A phenylalanine in a loop of the target, an acetyl esterase from Eubacteriales, brings an aromatic ring to a site otherwise rich in charged and polar residues. The binder is a 70-residue minibinder that meets this site with its second helix, two strands and a loop. Every structure and every effect on binding described here is computed, not measured.

Target sequence: MINKTFEFSPDYRGATITAYIVDNTPELKLAPRRAVIVCPGGGYRFLSDREAEPIVMQFLAKNMNVFLLRYTVGQQKTETSAGAVGYAPLIEAGLAIKFVRDHAEEYGTDPSKVFILGFSAGGHVAASAGTLWNIPEVRDAIGVSAGECPEGINRPDGTILCYPVITGGDKAHKGSVKNFSGHNDLTDEDIERFSLELHVDDTTAPAFIWHTASDTTVPVENSLMYATALSAHKIPFELHIFPAGKHGLSLCNEFTYSQNPAMVVPHAECWIDLAVKWAKEL

Starting binder: SDDEKIEALEAEMLRVAREMLAAGVPEAEREATLEAMEARFKAEEGITDFTADWQWNPSGGQVFVDLDRN

Co-folded model of the target and the binder:
Amino acid sequence: MINKTFEFSPDYRGATITAYIVDNTPELKLAPRRAVIVCPGGGYRFLSDREAEPIVMQFLAKNMNVFLLRYTVGQQKTETSAGAVGYAPLIEAGLAIKFVRDHAEEYGTDPSKVFILGFSAGGHVAASAGTLWNIPEVRDAIGVSAGECPEGINRPDGTILCYPVITGGDKAHKGSVKNFSGHNDLTDEDIERFSLELHVDDTTAPAFIWHTASDTTVPVENSLMYATALSAHKIPFELHIFPAGKHGLSLCNEFTYSQNPAMVVPHAECWIDLAVKWAKEL
Amino acid sequence: SDDEKIEALEAEMLRVAREMLAAGVPEAEREATLEAMEARFKAEEGITDFTADWQWNPSGGQVFVDLDRN
Repeated sequence: MINKTFEFSPDYRGATITAYIVDNTPELKLAPRRAVIVCPGGGYRFLSDREAEPIVMQFLAKNMNVFLLRYTVGQQKTETSAGAVGYAPLIEAGLAIKFVRDHAEEYGTDPSKVFILGFSAGGHVAASAGTLWNIPEVRDAIGVSAGECPEGINRPDGTILCYPVITGGDKAHKGSVKNFSGHNDLTDEDIERFSLELHVDDTTAPAFIWHTASDTTVPVENSLMYATALSAHKIPFELHIFPAGKHGLSLCNEFTYSQNPAMVVPHAECWIDLAVKWAKEL
Repeated sequence: SDDEKIEALEAEMLRVAREMLAAGVPEAEREATLEAMEARFKAEEGITDFTADWQWNPSGGQVFVDLDRN
């Protein structure tokens, strides 16, 4: 199995992508595979282990090439916020999608089937890669503005959004908005810039979305608002809302429960099988 | 002021959370303790117009606690 880590630009301090690829052999001849880029949650201030390699293993077992993106995160707020992440994670997601496509032949990836998946704040990264892929800041950083790479090289073919942070408004996870903006007192501009439901357009990538109705950390309205915006623009989507479960369920089972029984929710476990089916039929 | 009281609760919750994490207290017990601290504050001070959020990063030896006025 290929298990190799790459660093991105020095401007995004320690952001990495790790490739997980099952080898072709003379007996095991693998056709070009779909790729999934995994973005762990952590409020834009850390990267959750519970939403990292356990997720990689599931998609890898479904005959996909998997890439774990450890994107740039900010410092926890104390007395003062220091260092906004801003668009750095979005740019790193775009660079990750470009990396996957640039290495498609080497890794046996189908470059027309590149998905980005994210949990919580990592869901905001993934959704932003699907909605904000063509803004000037991203175009400049990817090299599209300079003609160094094709238009759309950084646009995912689909997004898989797991209890995602979406809005910066009344239903926001305020910690994520603060860590993204670098401000304790959020301005209307901070809110508008962060709120991905406001940035959906006709070029937005298709989405698979799941959430629980009882999530008190990231209200379910985040998923509902994003799906409503997708519908208004006729963007294909699939939405699953389960009735019960805390924020951060991950696989909803003993692999990721970290000794917390509240993280075991059998009714929601099927989300990953549904997401795989959706990705294979897209 | 209410803001000063909320900031004091945030600091105390963070101190207690760090102590529990360092002591290896199981997550379910840590959650129950912070929930009880929030509930007691709301009952005793009558201040309920804030959102409490916390996140555990045991691998980094960290916990994050944020209380924000609504």

Each step makes substitutions in the parent, the best binder so far, and is judged against it.

In the computational model, do E31I and Q55G tighten or loosen the complex with the target?

Prediction: They loosen it. In the parent, Glu31 on helix 2 forms a salt bridge with the target's Lys246, while Gln55 on strand 1 hydrogen-bonds to its Arg45 and rests against its Phe46. Isoleucine has no charge and glycine no side chain, so either loss could matter, though the variant's pose is uncertain.

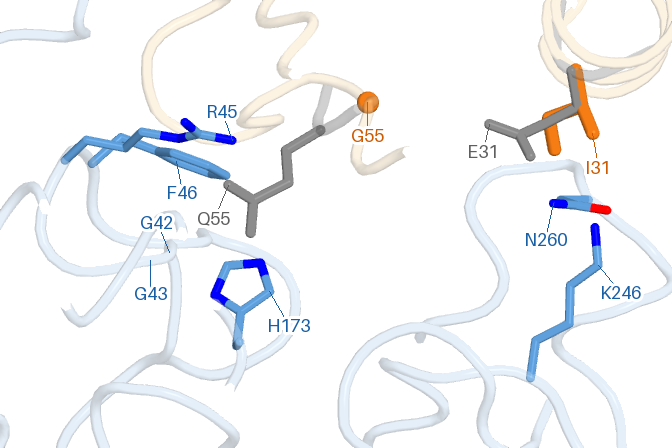
Q55G and E31I overlaid on the parent's pose, old side chains gray and new ones orange, with target residues including Arg45, Phe46 and Lys246 in blue. The close-ups each come from a single predicted structure, whose polar contacts are dashed; some don't hold up in repeat predictions, and the text doesn't count them.

Does the variant with D53E and F64Y hold on to the target more tightly?

Prediction: Seemingly not; its grip loosens. Asp53 on strand 1 hydrogen-bonds to the target's His173, and Phe64 on strand 2 lies against its Arg45, Phe46 and Gln76. A longer acid or an added hydroxyl might disturb these fits, but no reliable pose shows how.

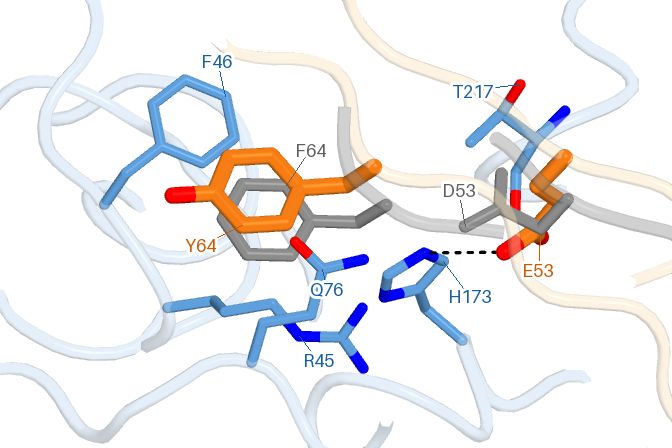
F64Y and D53E with the target's Arg45, Phe46, Gln76 and His173.

Are N57F and D68Q deleterious to binding of the target?

Prediction: Yes, deleterious. Asn57 on strand 1 leans on the target's Phe46, and Asp68 on strand 2 touches its Lys174 and pairs with its Lys178. The substitutions add bulk at the first position and remove charge at the second. The variant cannot be placed confidently, and the cause stays open.

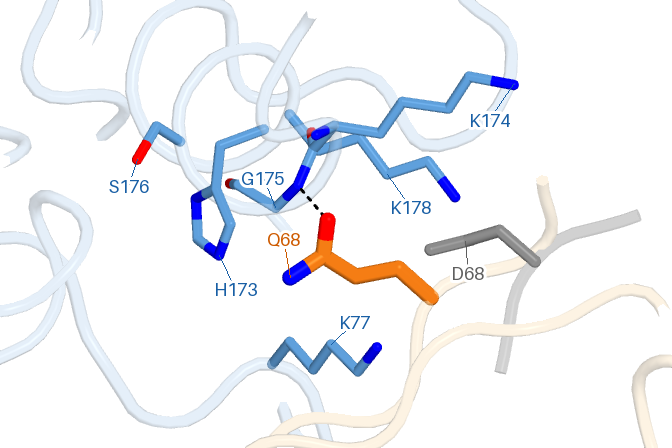
D68Q with the target's Lys174, Gly175 and Lys178.

Do E10P and V63I leave the binder's affinity intact?

Prediction: No, affinity drops. Glu10 on helix 1 has no lasting target contact and Val63 on strand 2 only grazes the target's Gln76, so the contacts explain little. Proline may disrupt the helix, although the modelled complex is too uncertain to tell.

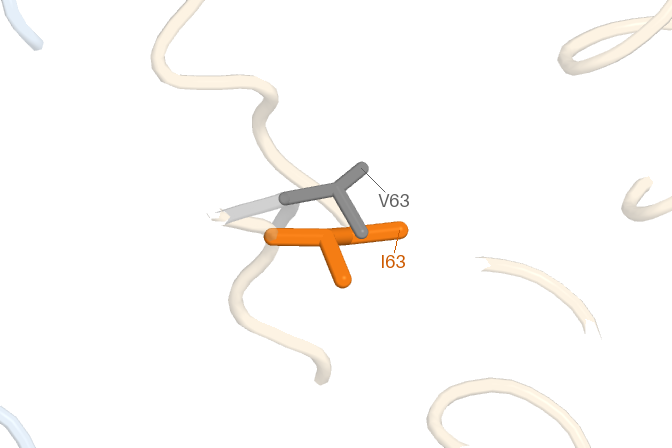
V63I, with no target residue near enough to draw.

Are D53L and V63Y favourable or unfavourable for binding?

Prediction: Unfavourable. Leucine cannot supply the side-chain hydrogen bond that Asp53 makes to the target's His173, and tyrosine is much larger than the peripheral Val63. Either may contribute; no dependable pose emerges.

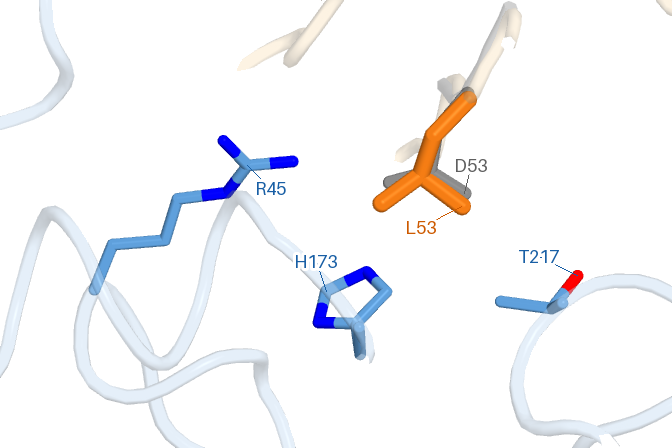
D53L overlaid on the parent's pose, with the target's Arg45, His173 and Thr217.

In the model, do E27K and D66E tighten or loosen the complex?

Prediction: They loosen it. Glu27 on helix 2 sits against the target's Asn260, and Asp66 on strand 2 forms a salt bridge with its Arg45. Reversing a charge near such a basic site may be costly, as may lengthening a paired acid, but the new geometry is unresolved.

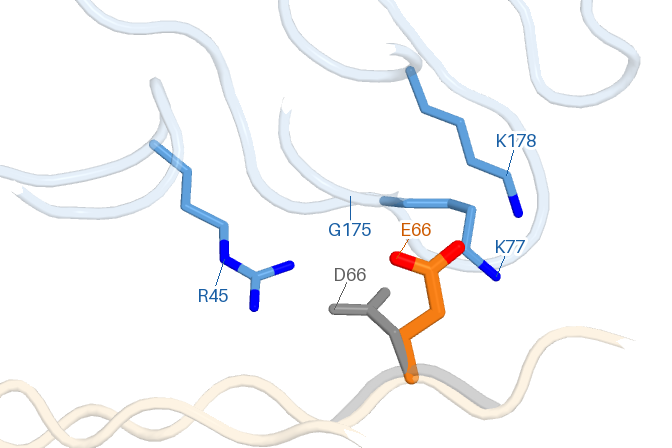
D66E overlaid on the parent's pose, with the target's Arg45, Lys77 and Lys178.

Does the variant with D53E and S59N grip the target more tightly?

Prediction: Seemingly not; its hold weakens. Asp53 hydrogen-bonds to the target's His173, and Ser59, in a binder loop, to its Asp49. Both replacements remain polar but are larger, which could misalign these bonds. The pose is doubtful, and neither substitution can be singled out.

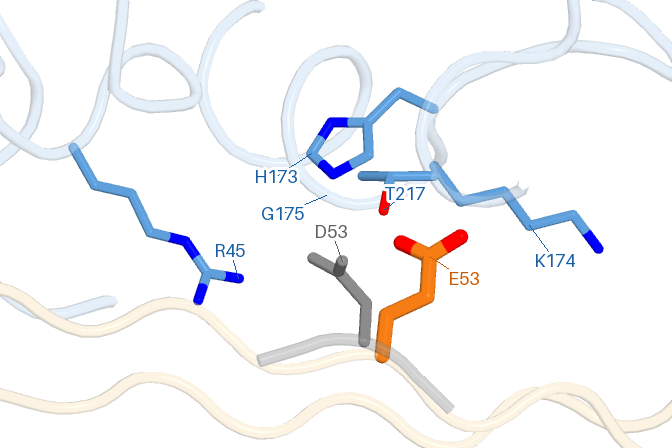
D53E with the target's His173, Lys174 and Gly175.

Are Q55M and D68W deleterious to binding?

Prediction: No; they are advantageous, and this variant becomes the parent. Met55 gives up glutamine's hydrogen bond to the target's Arg45 but packs against its Gly43 and Phe46. Trp68 loses aspartate's salt bridge to the target's Lys178 and stays against its Lys174. Elsewhere, the binder's Glu27 gains a salt bridge to the target's Arg50 and a hydrogen bond to its Asn260. Nonpolar side chains plausibly suit the phenyl ring and the lysine's hydrocarbon stem, though the credit cannot be divided.

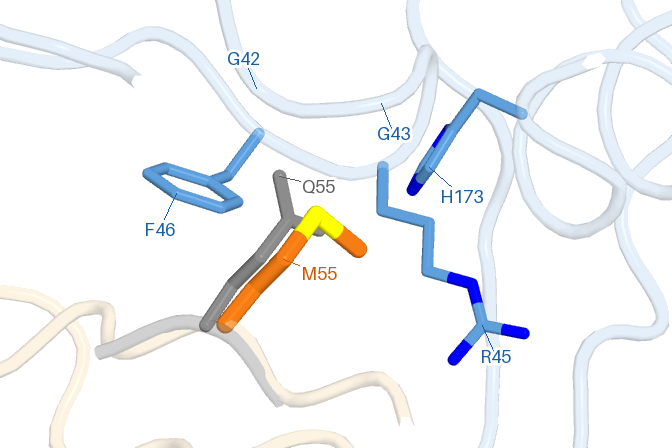
Q55M with the target's Gly43, Arg45 and Phe46.

Do E27D and N57Y leave affinity intact?

Prediction: No, affinity drops sharply. The shorter aspartate may fail to reach the target's Arg50 and Asn260 as Glu27 does, and tyrosine may crowd the spot where Asn57 meets the target's Phe46. Without a trustworthy pose, both are conjecture.

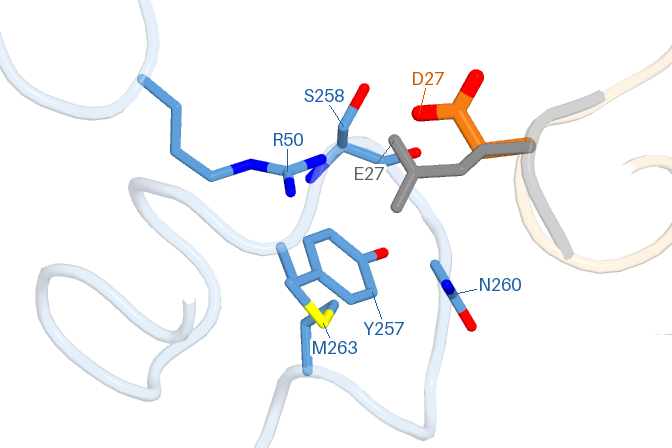
E27D overlaid on the parent's pose, with the target's Arg50, Asn260 and Met263.

Is W56F favourable or unfavourable for binding?

Prediction: Favourable, and it is carried forward. Tryptophan and phenylalanine at this strand 1 position both merely brush the target's Phe46, so the contacts do not explain the gain. The smaller ring may sit better within the binder itself.

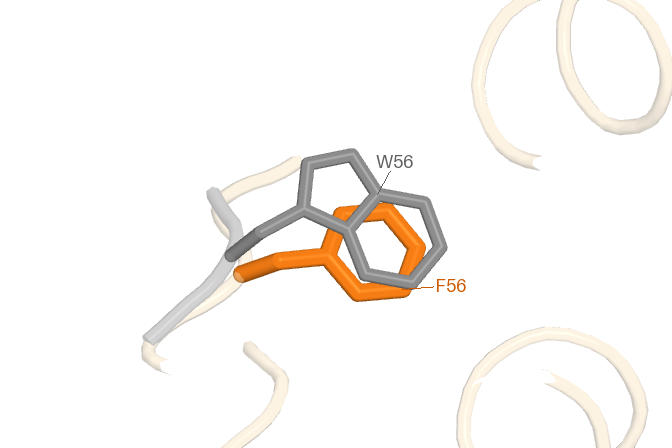
W56F, with no target residue near enough to draw.

In the model, does D53E alone tighten or loosen the complex?

Prediction: Neither; the modelled complex is about as tight, and the parent stays. Asp53 touches and hydrogen-bonds to the target's His173. Glu53 instead lies along the target's His173 and Lys174 and hydrogen-bonds to the backbone of its Lys174 and Gly175, apparently an even trade. This suggests that the earlier losses involving D53E owe more to F64Y and S59N, although the parent has since changed.

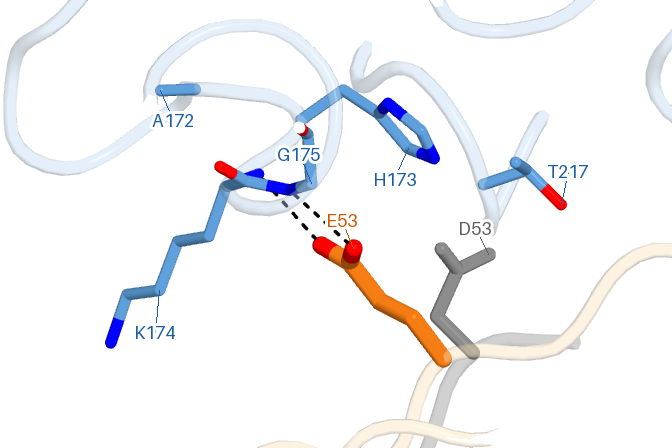
D53E with the target's His173, Lys174 and Gly175.

Does the variant with D53E and W68F hold the target more tightly?

Prediction: Seemingly yes, and it becomes the parent. Glu53 again trades the bond to the target's His173 for backbone bonds at its Lys174 and Gly175. Where Trp68 rests only on the target's Lys174, Phe68 also meets its Gly175 and Lys178, and the binder's Asp66 gains a salt bridge to that Lys178. Since D53E alone looks neutral, the gain probably comes from the smaller ring fitting this helix better, by itself or together with Glu53.

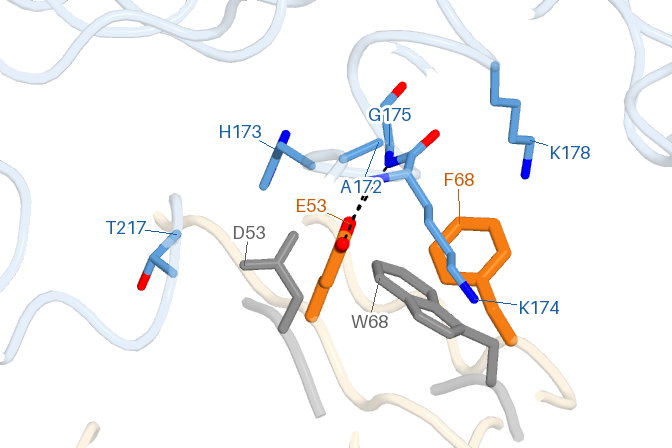
D53E and W68F with the target's His173, Lys174, Gly175 and Lys178.

Are A28N and N57I deleterious to binding?

Prediction: Yes, strongly so. Ala28 on helix 2 is only just in reach of the target's Asn260, and Asn57 lies against its Phe46. The variant has no convincing pose. Every replacement of Asn57 so far accompanies a loss, hinting that a small polar residue suits the position, but none is tested alone.

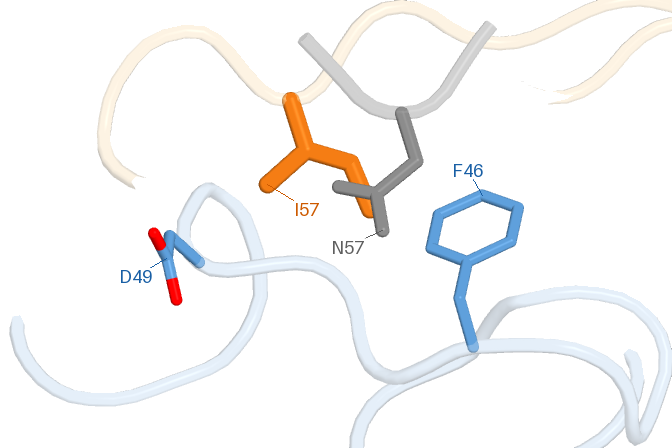
N57I with the target's Phe46 and Asp49.

Do E53Q and M55Y leave affinity intact?

Prediction: No, affinity falls steeply. Glutamine lacks the charge with which Glu53 engages the target's backbone at Lys174 and Gly175. Tyrosine may be too broad and rigid for the space Met55 fills against the target's Gly43, Arg45 and Phe46. An unreliable pose leaves both readings tentative.

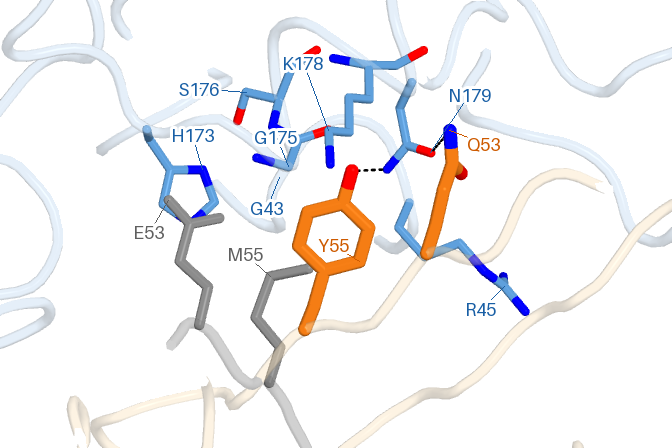
M55Y and E53Q with the target's Gly43, Arg45, His173 and Gly175.

Are E53P and M55E favourable or unfavourable for binding?

Prediction: Very unfavourable. Proline cannot reproduce Glu53's bonds to the target's backbone and may distort strand 1. Glutamate puts a charge where Met55 lies against the target's Phe46. Either could account for the loss, and the binding arrangement is uncertain.

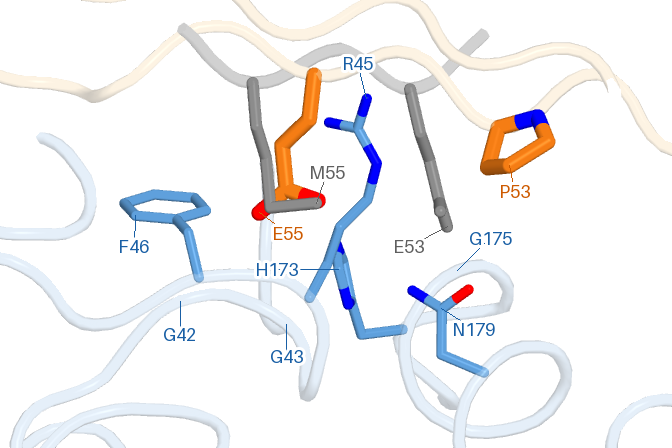
M55E and E53P with the target's Arg45, Phe46, His173 and Gly175.

In the model, do E53N and R69E tighten or loosen the complex?

Prediction: They loosen it greatly. Asparagine is shorter than Glu53 and uncharged, so it may miss the target's backbone at Lys174 and Gly175. Arg69 on strand 2 hardly contacts that Lys174, yet reversing its charge could also matter. The model settles on no clear pose.

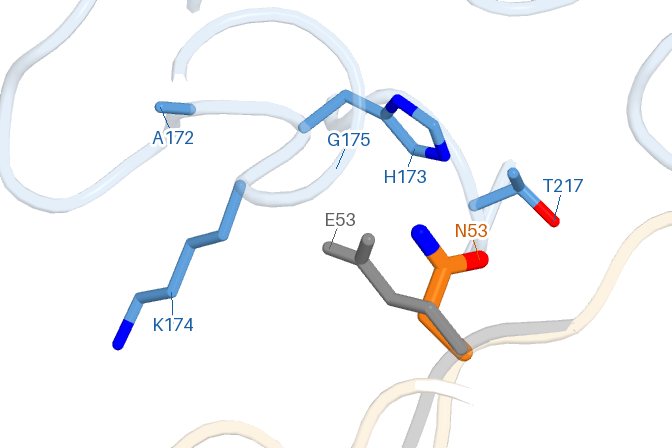
E53N overlaid on the parent's pose, with the target's His173, Lys174 and Gly175.

Does the variant with E53A and F68Y hold on more tightly?

Prediction: Seemingly not; its grip is far looser. Alanine removes the carboxylate that bonds to the target's backbone, and tyrosine adds a hydroxyl where Phe68 nestles against the target's Lys174, Gly175 and Lys178. The pose is in doubt, but the loss fits a preference for an acid at position 53.

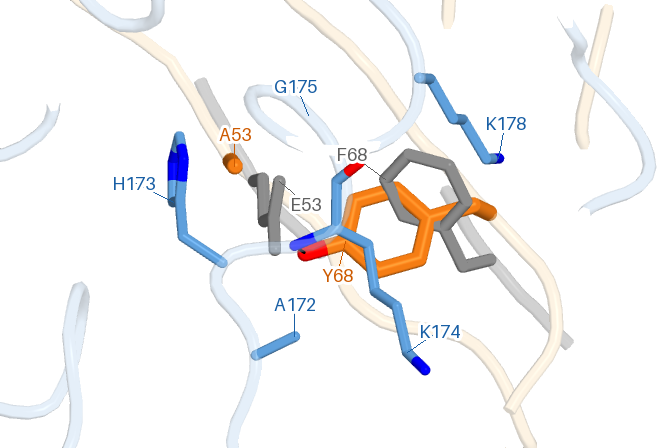
F68Y and E53A with the target's His173, Lys174, Gly175 and Lys178.

The best design overall carries D53E, Q55M, W56F and D68F. It is predicted to bind far better than the starting binder, with a confidently modelled interface.

Final binder: SDDEKIEALEAEMLRVAREMLAAGVPEAEREATLEAMEARFKAEEGITDFTAEWMFNPSGGQVFVDLFRN

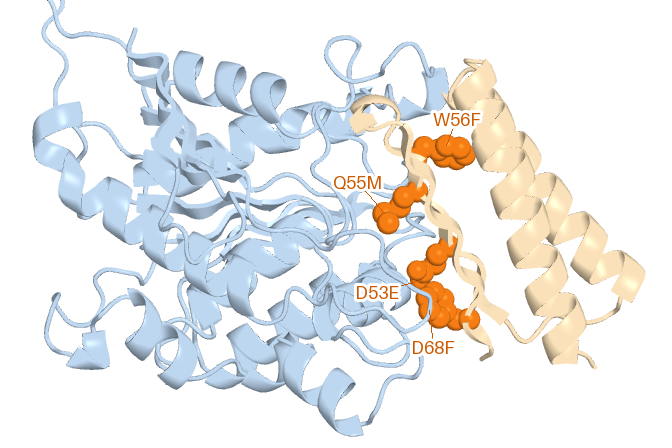
The whole final complex, with the target pale blue, the binder pale orange and side chains that differ from the start as orange spheres.

What does this target want from a binder? The predictions favour packing around its Phe46, supplied by a flexible, nonpolar Met55, a compact Asn57 and an aromatic Phe64, with phenylalanine over tryptophan at neighbouring binder position 56. At the target's His173 to Lys178, they favour an acid at binder position 53 for hydrogen bonding, Phe68 against the lysines, and Asp66 paired with Lys178. The binder's Glu27 reaches the target's Arg50 and Asn260, and its Ser59 bonds to the target's Asp49.

The predictions discourage uncharged residues at binder position 53, glycine, tyrosine or glutamate at 55, large or hydrophobic residues at 57, and a shorter or positive side chain at 27. These warnings all come from paired substitutions with uncertain poses, so none is established for a single position.